# Nanobody swaps against CHCHD7

The target is human coiled-coil-helix-coiled-coil-helix domain-containing protein 7 (CHCHD7).

Target sequence: MPSVTQRLRDPDINPCLSESDASTRCLDENNYDRERCSTYFLRYKNCRRFWNSIVMQRRKNGVKPFMPTAAERDEILRAVGNMPY

Starting nanobody, numbered sequentially along its chain: EVQLVESGGGLVQPGRSLTLSCAASGFTFSSYAMGWYRQAPGKQRELVAAIMSGSVYYADSVKGRFTISRDNAKNSIYLQMNSLRPEDTALYYCAKPEYHMAHYFDEVGMDYWGQGTQVTVSS

Computed backbone of the complex, before any changes:
Amino acid sequence: MPSVTQRLRDPDINPCLSESDASTRCLDENNYDRERCSTYFLRYKNCRRFWNSIVMQRRKNGVKPFMPTAAERDEILRAVGNMPY
Amino acid sequence: EVQLVESGGGLVQPGRSLTLSCAASGFTFSSYAMGWYRQAPGKQRELVAAIMSGSVYYADSVKGRFTISRDNAKNSIYLQMNSLRPEDTALYYCAKPEYHMAHYFDEVGMDYWGQGTQVTVSS
């Protein structure tokens, strides 16, 4: 089985890797001043909110996997038209 | 309302052990990844250990000494801390994300925090 670290960084499992990394980079670049990074934190939280809503819909409809793969998520974002986060 | 309550902290000598507990309520406990974090004076809060369905994670500084576990019947996670060192001195928090499908254990990914329990390791 892949390690826990590998699964946490697996784009098919974790939809908000880019947003998490951007938040961490902001903290690193700003001496860990959280107030300077609030926009990145908000984007990350909105990303999680959006994909959780998609998971909930897929659970109700019996569509597996409940968390869409990276490729499926790209298709969903294209269909939405505007970036939802 | 989500509540996370840590307990089990105290003052101990180096080399001794402590077990921390985090009692959780207000959500479907078994569905969520949860983690233990710590913050020493003047330092950033850091992930110590995390537990999710079928997996555990440990910071390098505690591997082999600390063990995280979960008891779904008691809605609790635990941190068994062995071979304690002065550098383990910190306020220890348990935390959970807002959504059970998020698999992040960075501090930014955690939305609910307990009040913390103090662990002090000194002679």

Every structure and outcome here comes from computational prediction, not measurement.

## Round 1: V108E

Problem: What happens when V108E puts a negative charge in the binder's CDR3 loop?

Solution: The swap is predicted to destabilize the complex. Neither design docks reliably, so contacts cannot explain why. The starting design remains the current lead.

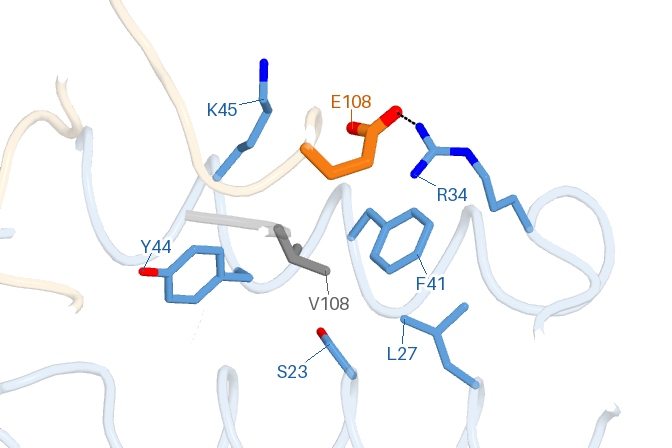
V108E near target S23, L27, R34, F41, Y44 and K45, with the old side chain gray, the new one orange and target residues blue. The close-ups each come from a single predicted structure, whose polar contacts are dashed; the description keeps to bonds found in a majority of the models.

## Round 2: M101W

Problem: How does M101W, a flexible-to-aromatic swap in CDR3, fare?

Solution: It is predicted to stabilize the complex greatly and becomes the current lead. The binder now adopts a well-defined position, with W101 against target P15, R48, W51, N52, V55 and M67, and hydrogen-bonded to N52. The broad indole ring probably anchors the loop in this largely nonpolar patch.

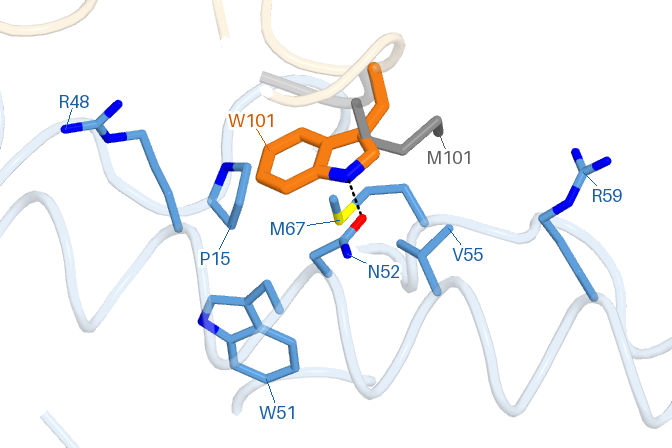
M101W with target P15, R48, W51, N52, V55, R59 and M67.

## Round 3: S55W/D106Y

Problem: What follows when S55W/D106Y places aromatic rings in CDR2 and CDR3?

Solution: Strong destabilization is predicted, so the lead stands. Binder S55 had brushed target V4 and R7, while D106 lay against target Y44 and hydrogen-bonded to it and S20. The binder now docks differently, and neither replacement keeps a steady contact. The rings may be too bulky, but their effects cannot be separated.

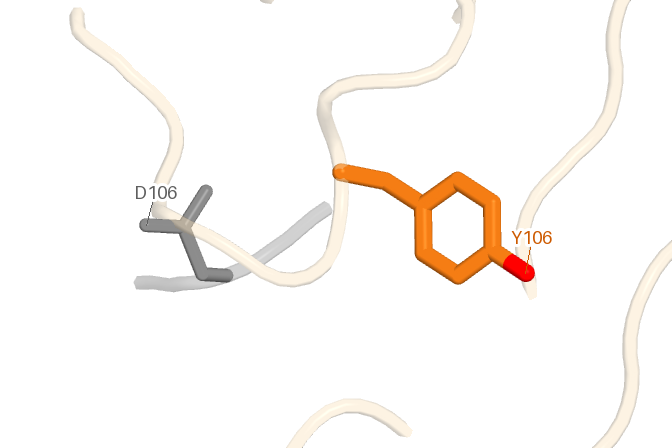
D106Y, with the old binder laid onto the new pose and no target residue close enough to draw.

## Round 4: H103R/F105I

Problem: Does the CDR3 pair H103R/F105I help or hurt?

Solution: The pair is predicted to destabilize the complex severely and is dropped. Binder F105 had rested on target L8, which H103 grazed; afterward, no reliable docking remains. Either the added charge or the lost rings could be responsible.

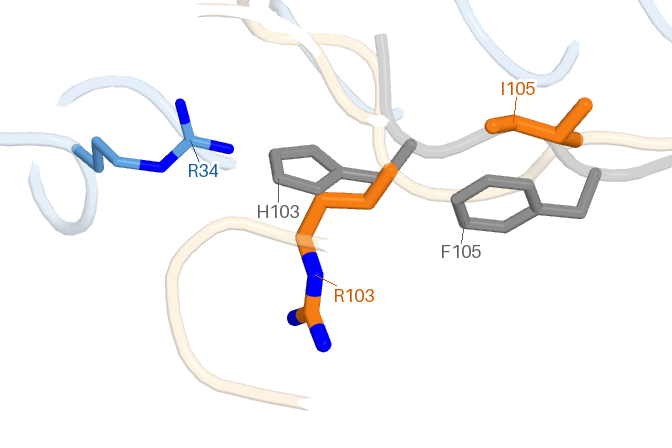
H103R/F105I with target R34, the old binder laid onto the new pose.

## Round 5: Y57L/H103N

Problem: What does Y57L/H103N do by shrinking side chains in CDR2 and CDR3?

Solution: It is predicted to stabilize the complex, and both swaps carry forward. Binder position 57 keeps its light contact with target V4 and T5 and adds L8, while position 103 skims target N14 as well as L8. Binder S55 also settles against target V4. Smaller residues may allow a closer fit, though neither swap can be credited alone.

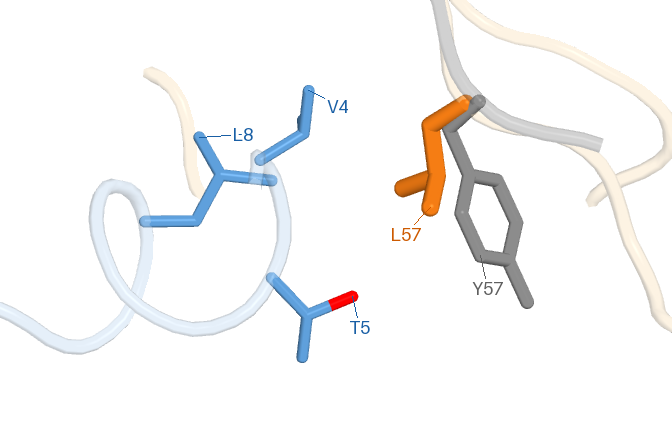
Y57L with target V4, T5 and L8.

## Round 6: H100S

Problem: Does removing a CDR3 ring through H100S matter?

Solution: Predicted stability is about the same, and the lead keeps H100. The histidine only grazes target R59, so there is presumably little to lose. Serine makes no lasting contact, and binder S55 loses its packing against target V4.

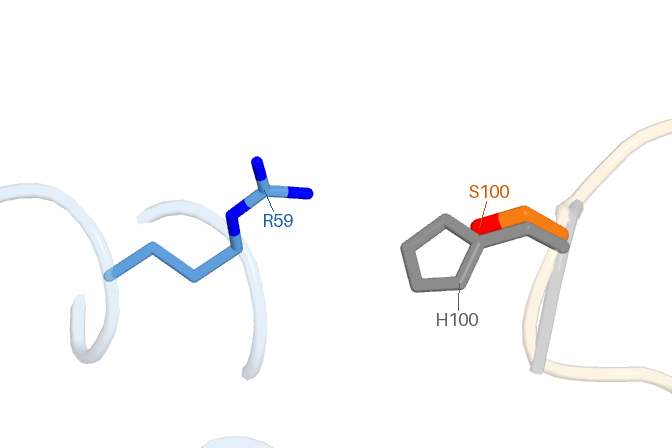
H100S with target R59.

## Round 7: N103W

Problem: How does CDR3 respond to the larger side chain of N103W?

Solution: The swap is predicted to destabilize the complex, so N103 stays. Where asparagine skimmed target L8 and N14, tryptophan presses against L8 and I13, and binder Y104 gains a hydrogen bond to target N14. However, binder S55 and D106 lose their packing against target V4 and Y44, respectively. Local bulk seems to cost fit elsewhere.

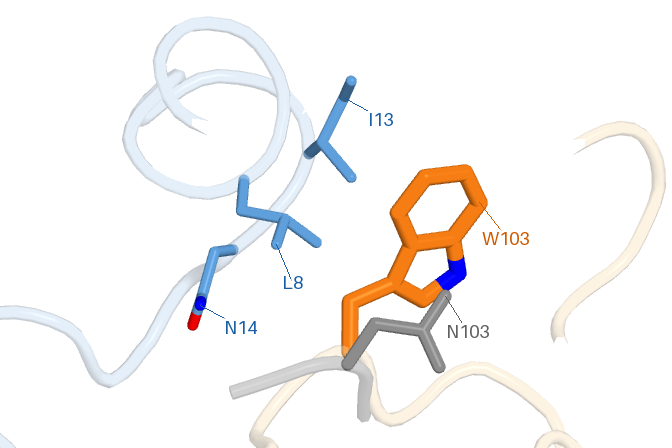
N103W with target L8, I13 and N14.

## Round 8: W101V

Problem: What comes of W101V, which puts a smaller hydrophobic residue in CDR3?

Solution: A large destabilization is predicted, and the lead is unchanged. Tryptophan had spanned the patch around target P15, W51 and M67 and hydrogen-bonded to N52; with valine, docking becomes uncertain. Methionine gave no settled pose either, suggesting that hydrophobicity alone is insufficient.

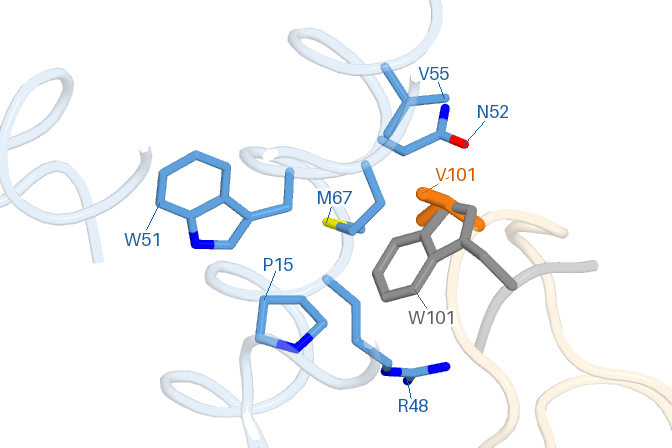
W101V with target P15, R48, W51, N52, V55 and M67.

## Round 9: Y99F

Problem: What is the effect of Y99F, which removes a hydroxyl from CDR3?

Solution: It is predicted to destabilize the complex sharply and is set aside. Binder Y99 lies against target R48, R49 and N52, whereas the phenylalanine variant has no dependable placement. The hydroxyl may suit these polar surroundings, but no hydrogen bond from Y99 is seen, so contacts do not explain the size of the loss.

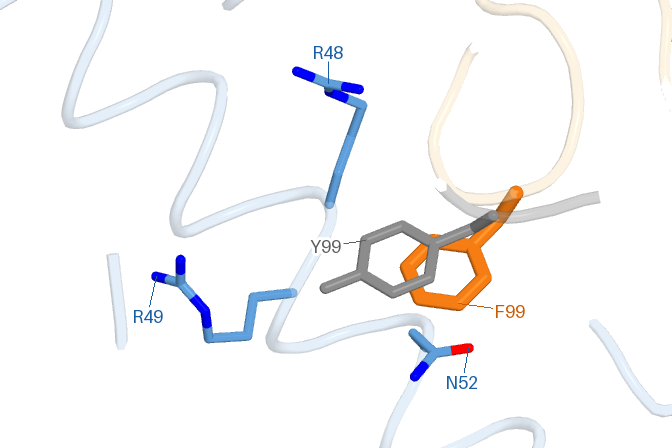
Y99F with target R48, R49 and N52.

## Round 10: N103T

Problem: How does N103T, an exchange of small polar CDR3 residues, turn out?

Solution: The prediction is a much less stable complex, so the lead holds. Docking becomes unreliable, which N103's faint contacts with target L8 and N14 do not explain. Threonine's branching near the backbone might disturb the loop's shape.

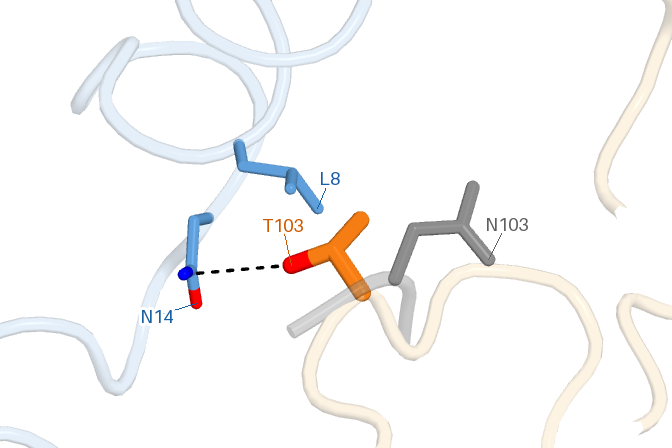
N103T with target L8 and N14.

## Round 11: H100D

Problem: What happens when H100D adds an acid to CDR3?

Solution: The swap is predicted to stabilize the complex slightly and joins the current lead. A glancing contact with target R59 becomes a salt bridge. Since serine made little difference here, the gain probably comes from charge pairing rather than from removing histidine.

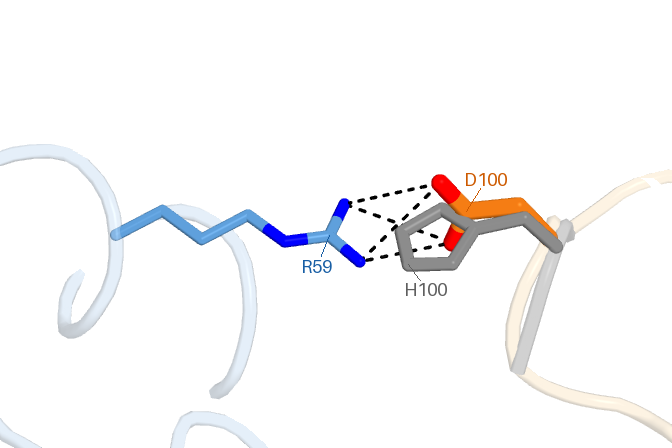
H100D with target R59.

## Round 12: Y99H

Problem: How does Y99H, with its smaller polar ring, fare in CDR3?

Solution: Severe destabilization is predicted, and Y99 is retained. The binder shifts pose: position 99 leaves target R48, R49 and N52 to sit against Y44 and hydrogen-bond to S20. Together with Y99F, this suggests that both tyrosine's ring and its hydroxyl matter.

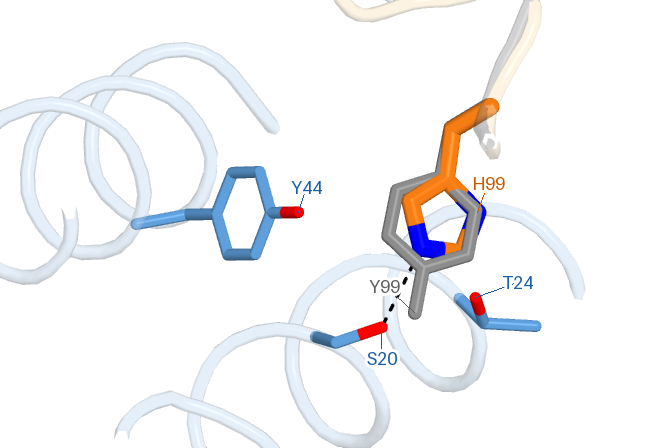
Y99H with target S20, T24 and Y44, the old binder laid onto the new pose.

## Round 13: D100E

Problem: What does lengthening the CDR3 acid through D100E do?

Solution: Predicted stability hardly moves, so D100 stays. Either acid forms a salt bridge with target R59, suggesting that charge matters more than length. Binder L57 and N103 gain packing against target V4 and I13. In exchange, binder W101 loses target W51, and binder Y104 loses its packing with target N14 and its hydrogen bond to the C16 backbone.

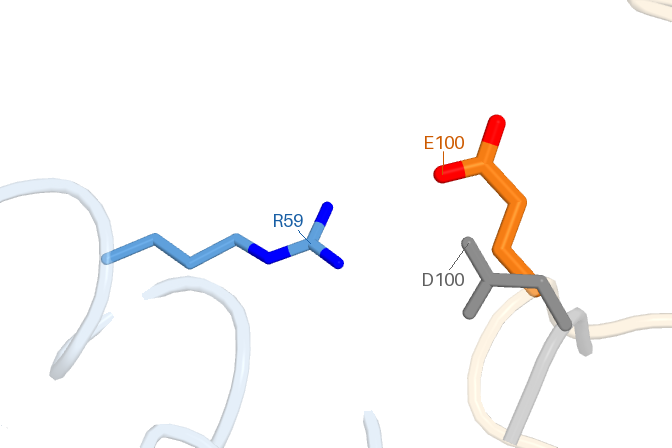
D100E with target R59.

## Round 14: Y104L

Problem: What results from Y104L, an aromatic-to-aliphatic swap in CDR3?

Solution: The complex is predicted to be about as stable, and the lead keeps Y104. Tyrosine contacts target N14, C16, L17, Y44 and R48 and hydrogen-bonds to the C16 backbone; leucine rests against L8 and L17. Binder W101 and F105 lose packing with target W51 and L8. Binder N103 gains a hydrogen bond to target N14 and binder V108 meets target S23, which may compensate.

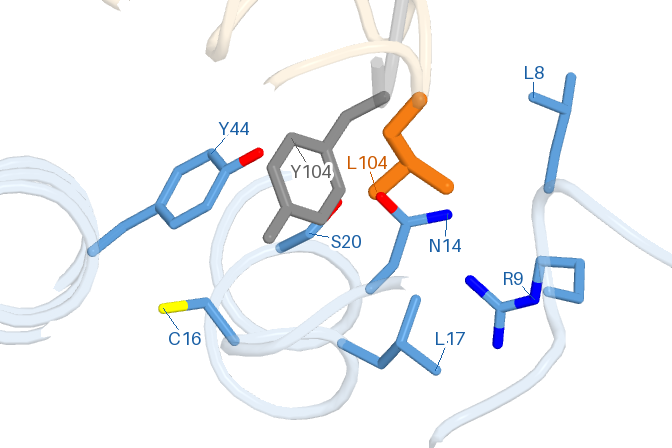
Y104L with target L8, R9, N14, C16, L17, S20 and Y44.

## What CHCHD7 wants from a binder

The best design carries Y57L/H100D/M101W/H103N. Its interface is modelled with confidence, and its complex is predicted to be far more stable than the starting one.

Final sequence: EVQLVESGGGLVQPGRSLTLSCAASGFTFSSYAMGWYRQAPGKQRELVAAIMSGSVLYADSVKGRFTISRDNAKNSIYLQMNSLRPEDTALYYCAKPEYDWANYFDEVGMDYWGQGTQVTVSS

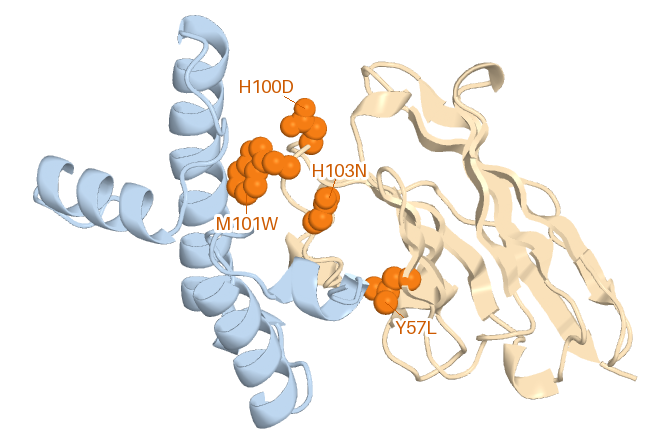
The final complex, with the target pale blue, the binder pale orange and side chains that differ from the start as orange spheres.

The predictions favor an interface carried by CDR3, with tryptophan at 101 in the target patch around P15, W51 and M67, and tyrosine at 99 against target R48, R49 and N52. An acid at 100, facing target R59, adds a little. Asparagine is favored over tryptophan or threonine at 103, while 104 accepts tyrosine or leucine.

In the modelled complex, binder E107 and D111 pair with target R34 and R48, and binder D106 hydrogen-bonds to target S20 and Y44. Nonpolar binder F105 meets target L8, binder V108 covers target F41 and Y44, and CDR2's M52 and S55 cover target V4. Most of these positions are not tested individually.

The predictions argue against smaller hydrophobic residues at 101, phenylalanine or histidine at 99, and the pairs S55W/D106Y and H103R/F105I. Glutamate at 108 is also disfavored, though it is tried only in the starting design.